# The PilZ Interface, One Substitution at a Time

Our target was the type IV pilus assembly protein PilZ from Psychromonas.

Target sequence: MIIGQDERRLFHRMAIESTVKIILNEQEYQGICKDLSSTGMSVRLTDNIVQHGDKIEIKLGEEGSRFPPFSANATVVRMSEHDDHYMAALELTAVT

Starting design, a three-helix minibinder: SLEEMEDRMYEKLLELKARDPWFALAMYVAVQEVLLAARKMRKSSPKKREKLRKRYIKQMRKLVESVRKFFPGKSADIDKLENMMLEYLRSVQ

Here is the predicted structure of the unmutated complex.
């Protein structure tokens, strides 16, 4: 067990694989939410479309679902570059 | 019907969203996973469906346990939605 992840385990991260839409400056981008916690979420992106400090809107929910998508405002608190993708750490600020 | 059960779960999620949006988001994700599981079950053969039902109920309970640890003090609302999700998965034909 890796000790360096204790804070995330104390807050119980839900590992998920859900499509999310990111809306920035009236542009829509698609990502994959990889986990969710009370402090935020992590989103995998194919392109470097957001930066630390960006204020965005997110939408979770499948297209064509009988349930309306869950919408929220978020701030990008961290971007990490990986070999073939980016990971954005988001802090959810308000449900819309 | 399954549609009526979905509507009741959605109504509960709207109630939670008004009171505790972060908690509602966590439960929304859990309900969405159950709806996806039901779609997969309906596409399977009747024999395979019963194996999938048991598997998805177990997975749903594990996800709900994570929510329960993350949101102490929300047990009554969690229990209600868990029971709705369980009834829903048991009703898929």

Nothing here was made or tested in a laboratory; the structures are computed, and every effect on binding is a prediction.

## Helix 2 against the target's strands

The first variant carried W to F at position 22, A to L at position 26 and F to Y at position 71. It was predicted to bind better than the starting design and became the parent sequence. In helix 2, W22 had rested on the target's S38 and L92; F22 kept both and added A94 and V95. A26 had sat at the margin of the target's M14 and L36, while L26 met them firmly, along with S37. In the loop after helix 3, Y71 gained contact with S38. The larger nonpolar side chain at 26 may have helped, but the substitutions were not separated.

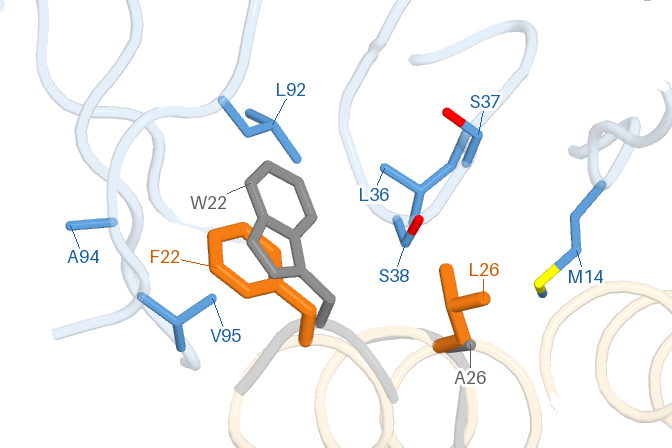
W to F at position 22 and A to L at position 26, near the target's M14, L36, S37, S38, L92, A94 and V95; old side chains are gray, new ones orange and target residues blue. Only one of the repeated predictions is pictured each time, with dashes for its possible hydrogen bonds; only those that persist from model to model count as bonds in the text.

The next variant combined A to P at position 24, Y to W at position 28 and R to K at position 39, all in helix 2. It greatly underperformed the parent in silico, so the parent stayed. W28 still touched the target's L60, G61, P69 and F70, but Y28's hydrogen bond to the backbone of L60 was gone. K39 kept the salt bridge with the target's E62, and P24, like A24, only grazed F70. Proline tends to disrupt helices, which may have contributed.

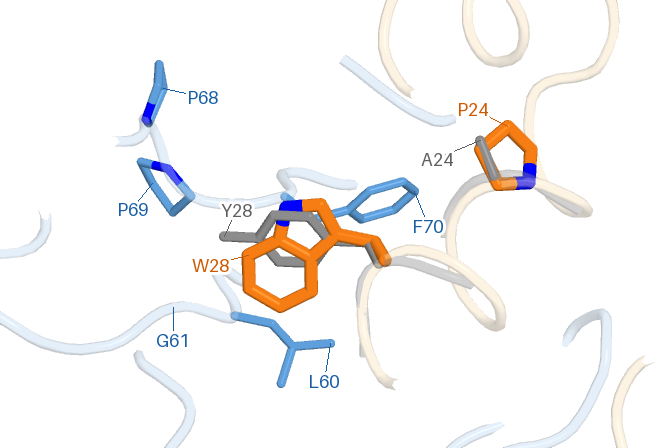
Y to W at position 28 and A to P at position 24, with the target's L60, G61, P68, P69 and F70.

## Helix 3 beside the target's H12 and S37

We come to E to Q at position 33, in helix 2, with F to L at position 70, in helix 3. Together they were predicted to be beneficial, and this variant became the parent sequence. E33 had hydrogen-bonded to the target's S18; Q33 made only marginal contact with E17, S18 and E62. L70 kept F70's contacts with the target's H12 and S37 but lost R13. The contacts did not grow, so they do not explain the gain. Removing a negative charge near the target's acidic E17 and E62 may have eased repulsion.

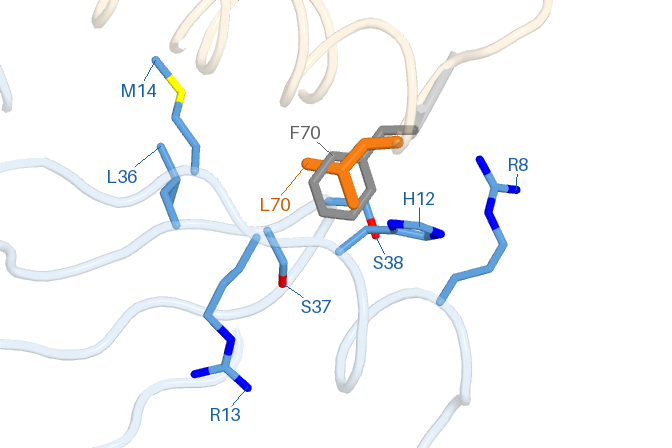
F to L at position 70, with the target's R8, H12, R13, M14, L36, S37 and S38.

## The charged rim and the target's F70

The following variant held D to N at position 7, L to F at position 25 and Q to R at position 33. Predicted binding was much reduced, and the parent was retained. In helix 1, D7's salt bridge with the target's R66 became a hydrogen bond from N7. R33 gained a hydrogen bond to the backbone of the target's E17. F25 kept F70 and V95, lost L60, and spread onto L36, M41, A72 and L92. More contact did not mean a better prediction here; the larger ring may have crowded its surroundings.

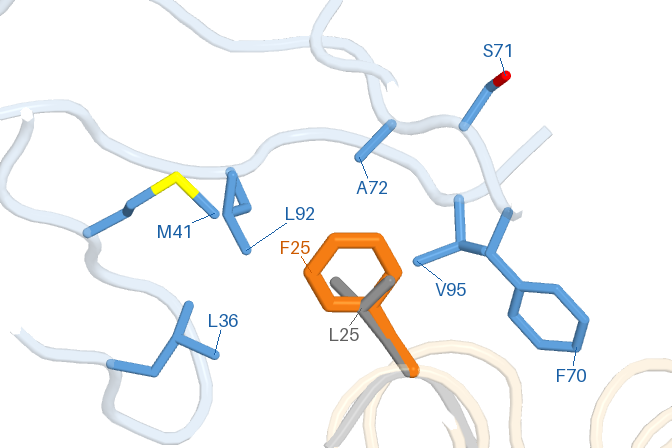
L to F at position 25, with the target's L36, M41, F70, S71, A72, L92 and V95.

Then came D to Q at position 7, K to R at position 17 and R to E at position 39. This variant was predicted to bind far worse, and it was not carried forward. The binder's modelled placement shifted. Q7 kept only a hydrogen bond to the target's R66, while E3 lost its contact there. R17 held its hydrogen bond to the backbone of T96 and added others to P68 and P69. R39 had brushed the target's E63, G64 and S65, but E39 touched nothing lasting. A negative side chain probably suits that acidic neighborhood poorly.

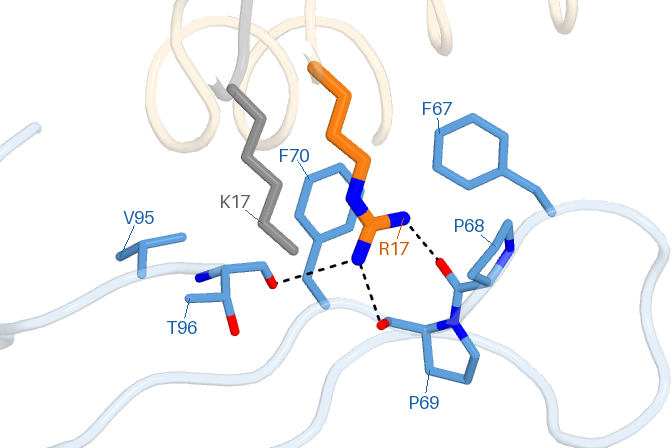
K to R at position 17, with the target's F67, P68, P69, F70, V95 and T96.

## The outer faces of helices 2 and 3

Next were L to K at position 36, Q to R at position 59 and L to I at position 70. This variant outperformed the parent in silico and replaced it. K36 stayed at the edge of the target's E62, just as L36 had, and neither Q59 nor R59 held a lasting contact. The visible change was in helix 3: I70 kept H12 and S37 and added the target's R13 and S38. That closer nonpolar fit may have contributed, though nothing isolated it from the new charges.

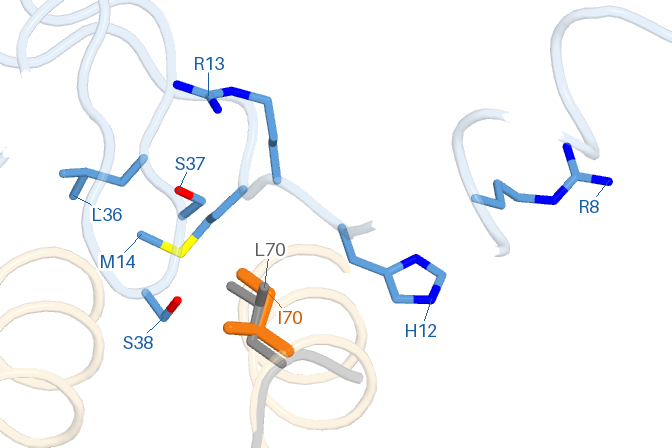
L to I at position 70, with the target's R8, H12, R13, M14, L36, S37 and S38.

The next variant brought Y to E at position 28, K to L at position 36 and K to Y at position 69. It was predicted to impair binding, and the parent remained. Y28 had hydrogen-bonded to the backbone of the target's L60 and covered L60, G61, P69 and F70; E28 kept only F70. L36 still sat beside E62, and Y69, like K69, touched H12. A charged side chain is a likely mismatch for the largely nonpolar surface under position 28.

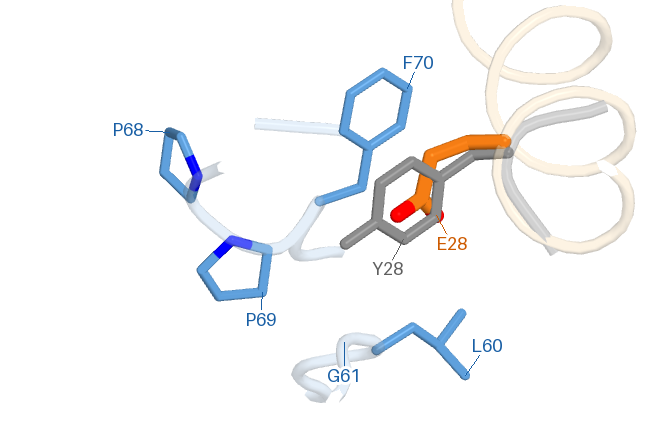
Y to E at position 28, with the target's L60, G61, P68, P69 and F70.

## Nonpolar contacts from L92 to I16

Two methionines followed: F to M at position 22 and L to M at position 26. The pair was predicted to be neutral, and the parent was kept. M22 held the target's L92 and V95, gave up T93 and A94, and picked up S38. M26 kept L36 and S37 and added M14. Methionine is also sizeable and nonpolar, which plausibly explains why so little changed.

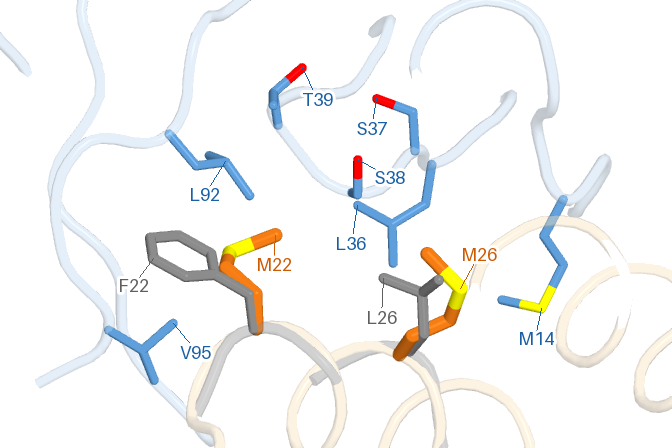
F to M at position 22 and L to M at position 26, with the target's M14, L36, S37, S38, T39, L92 and V95.

Then we had E to D at position 6, in helix 1, and L to F at position 63, in helix 3. Predicted binding fell sharply, leaving the parent in place. Yet D6 kept both the salt bridge with the target's R66 and the contact with F67, and F63 still met M14 and I16. Nearby, F22 lost T93 and V29 lost M14. These modest shifts do not account for so large a drop, though the bulk of F63 may have disturbed the packing.

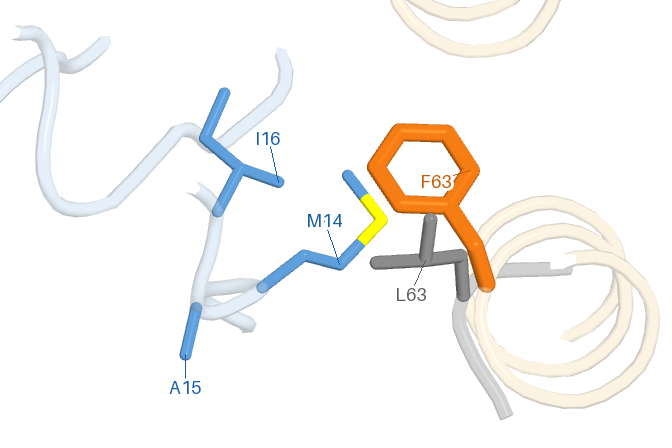
L to F at position 63, with the target's M14, A15 and I16.

## Across helices 1 and 2

Another variant joined L to Q at position 14, K to R at position 17 and V to E at position 29. It was predicted to bind worse, and was dropped. Q14 moved from the fringe of the target's F70 onto F67. R17 again gained hydrogen bonds to the backbone of P68 and P69 while keeping the one to T96. E29 gained a hydrogen bond to S18 and kept I16, but lost M14 and L36. Placing a charge where V29 had met nonpolar residues may have been costly.

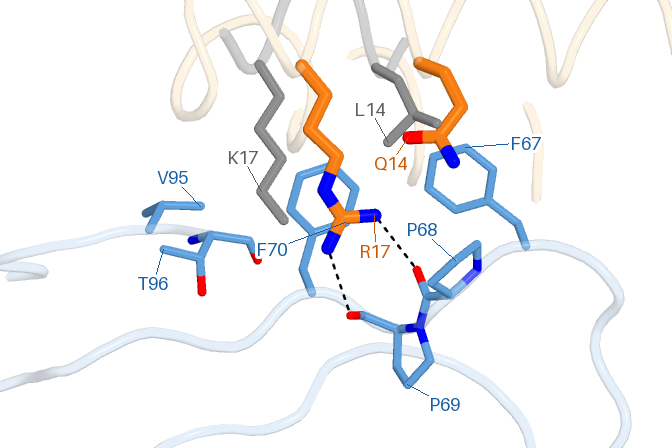
K to R at position 17 and L to Q at position 14, with the target's F67, P68, P69, F70, V95 and T96.

After that came F to E at position 22, Y to H at position 28 and I to K at position 70. The set was predicted to be strongly deleterious, so the parent stood. E22 exchanged the target's L92, T93, A94 and V95 for S38 alone. H28 kept only F70, losing the hydrogen bond to L60's backbone. K70 was left grazing S38, without H12, R13 or S37. Putting charged or more polar groups in place of broad nonpolar contacts is the likely problem, but the shares cannot be divided.

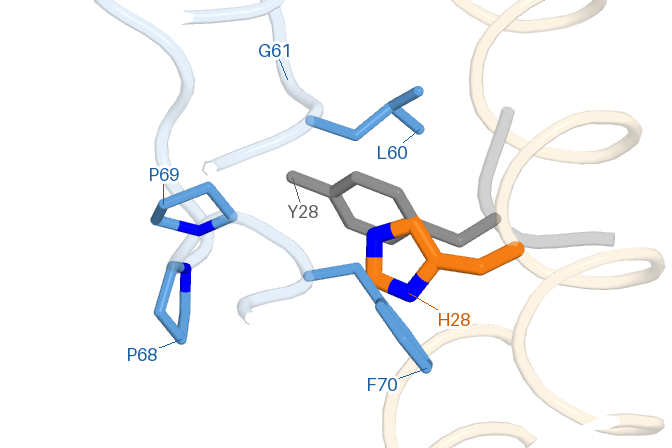
Y to H at position 28, with the target's L60, G61, P68, P69 and F70.

The next set was F to A at position 22, Q to Y at position 32 and L to K at position 35. It performed far below the parent in silico and was set aside. A22 barely reached the target's S38 and V95. Y32 gained G61, while K35 traded L35's contact with F67 for a hydrogen bond to S65. Alanine is much smaller than phenylalanine, so lost nonpolar contact at 22 probably mattered.

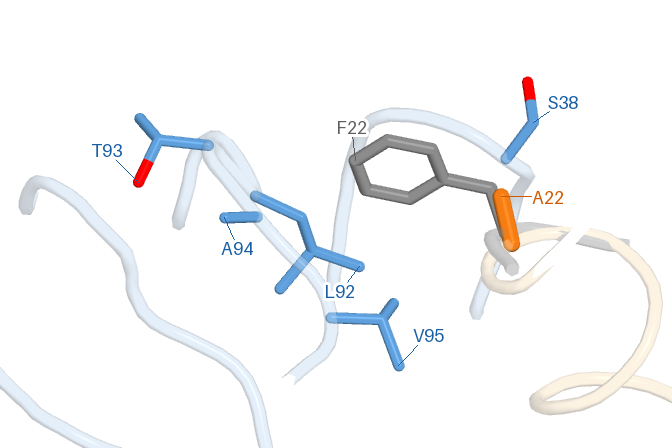
F to A at position 22, with the target's S38, L92, T93, A94 and V95.

We turn to E to Q at position 6, K to R at position 17 and A to L at position 24. Predicted binding was greatly reduced, and the parent continued. Q6 lost the salt bridge with the target's R66 and kept only slight contact with it and F67. R17 now lay on V95, without K17's contact with F70 or hydrogen bond to T96's backbone. L24 gained F70 and V95, but F22 lost T93 and A94. Glutamine is uncharged and cannot replace glutamate's salt bridge, one plausible part of the loss.

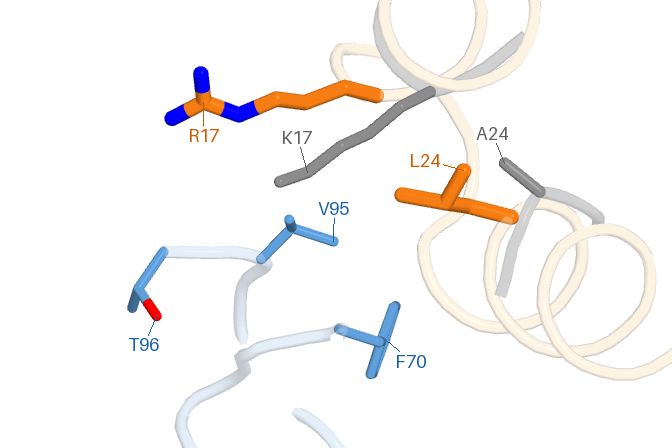
K to R at position 17 and A to L at position 24, with the target's F70, V95 and T96.

The following variant paired K to V at position 17 with Y to I at position 28. It was predicted to bind worse, and the parent was unchanged. V17 touched the target's F70 and T96 but lost the hydrogen bond to T96's backbone. I28 kept F70 alone, losing L60, G61 and P69 as well as the hydrogen bond to L60's backbone. Neither new side chain can hydrogen-bond, a likely handicap at both sites.

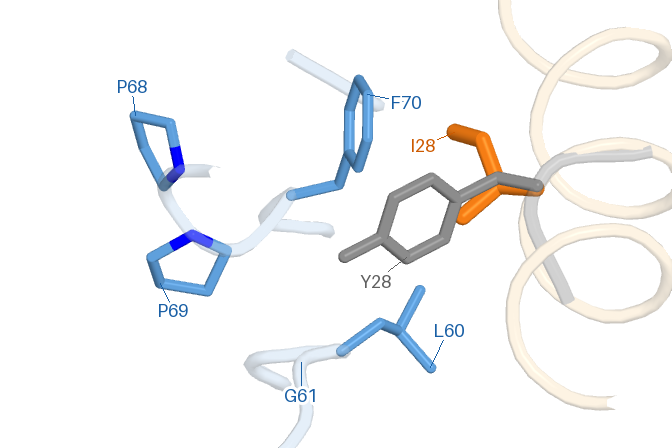
Y to I at position 28, with the target's L60, G61, P68, P69 and F70.

## Both ends of the binding face

Here the substitutions were E to S at position 6, F to N at position 22 and L to F at position 25. The variant was predicted to bind far worse and was not adopted. S6 lost the salt bridge with the target's R66, though E3 formed one. N22 hydrogen-bonded to S38's backbone but left L92, T93, A94 and V95. F25 again spread widely, reaching L36, M41, L60, A72 and L92 besides F70 and V95. Polar asparagine was probably a poor substitute for phenylalanine on that nonpolar patch.

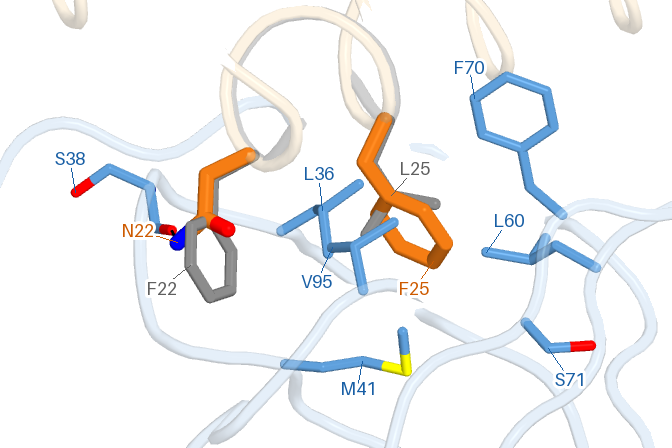
L to F at position 25 and F to N at position 22, with the target's L36, S38, M41, L60, F70, S71 and V95.

Last came D to Y at position 7, R to G at position 39 and L to G at position 63. This variant heavily underperformed in silico, and the parent was retained. Y7 met the target's F67 but lost D7's salt bridge with R66. G39 lost the salt bridge with E62, and G63 kept only a trace of M14, losing I16. Glycine has no side chain with which to replace either arginine's charge or leucine's nonpolar contact.

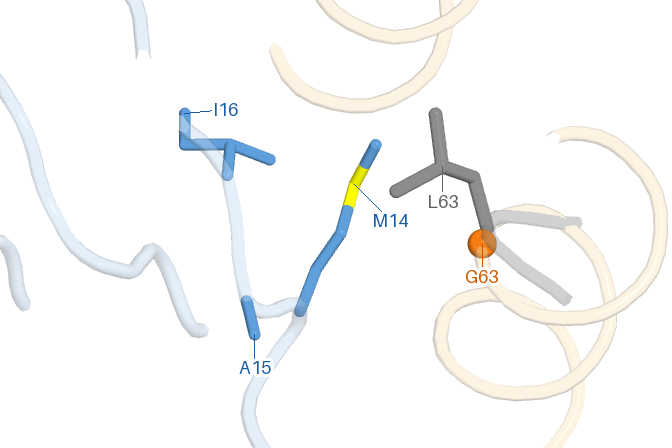
L to G at position 63, with the target's M14, A15 and I16.

## The design that remained

The overall best was therefore the variant that introduced K36, R59 and I70, which also carried F22, L26, Q33 and Y71 from earlier rounds. It was predicted to bind far better than the starting design.

Final design: SLEEMEDRMYEKLLELKARDPFFALLMYVAVQQVLKAARKMRKSSPKKREKLRKRYIKRMRKLVESVRKIYPGKSADIDKLENMMLEYLRSVQ

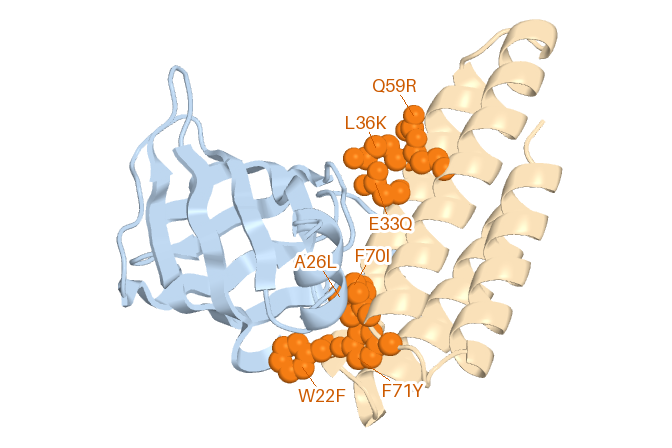
The whole final complex, with the target pale blue, the binder pale orange and the side chains that differ from the starting design shown as orange spheres.

## What this target wants from a binder

The predictions favor a nonpolar core with charges matched at its rim. At position 22, facing the target's L92 to V95, a sizeable nonpolar side chain is favored: F and M scored alike, while variants with E, A or N fell well behind. Position 26 accepted L or M. Position 25 favors L; both variants with F declined despite wider contact. L63 and V29 suit the area around M14 and I16, and I70 suits the patch by H12 and S37, where K did poorly.

Y28 deserves particular care. W, E, H and I all lost its hydrogen bond to the backbone of L60, and every variant carrying one was predicted to be worse. K17 also looks worth keeping, since variants with R or V declined.

At the rim, the predictions favor E6 and D7 opposite the target's R66, and R39 near its E62. Still, matching charge is not sufficient: the variants with D6 or K39 kept their salt bridges and declined anyway. Q33 arrived with a gain, but its own share is unknown.

What to avoid, then, is charge on the nonpolar patches, side chains too small to cover them, and proline within helix 2. Most substitutions were tried in company, so these are leanings for each position, not settled rules.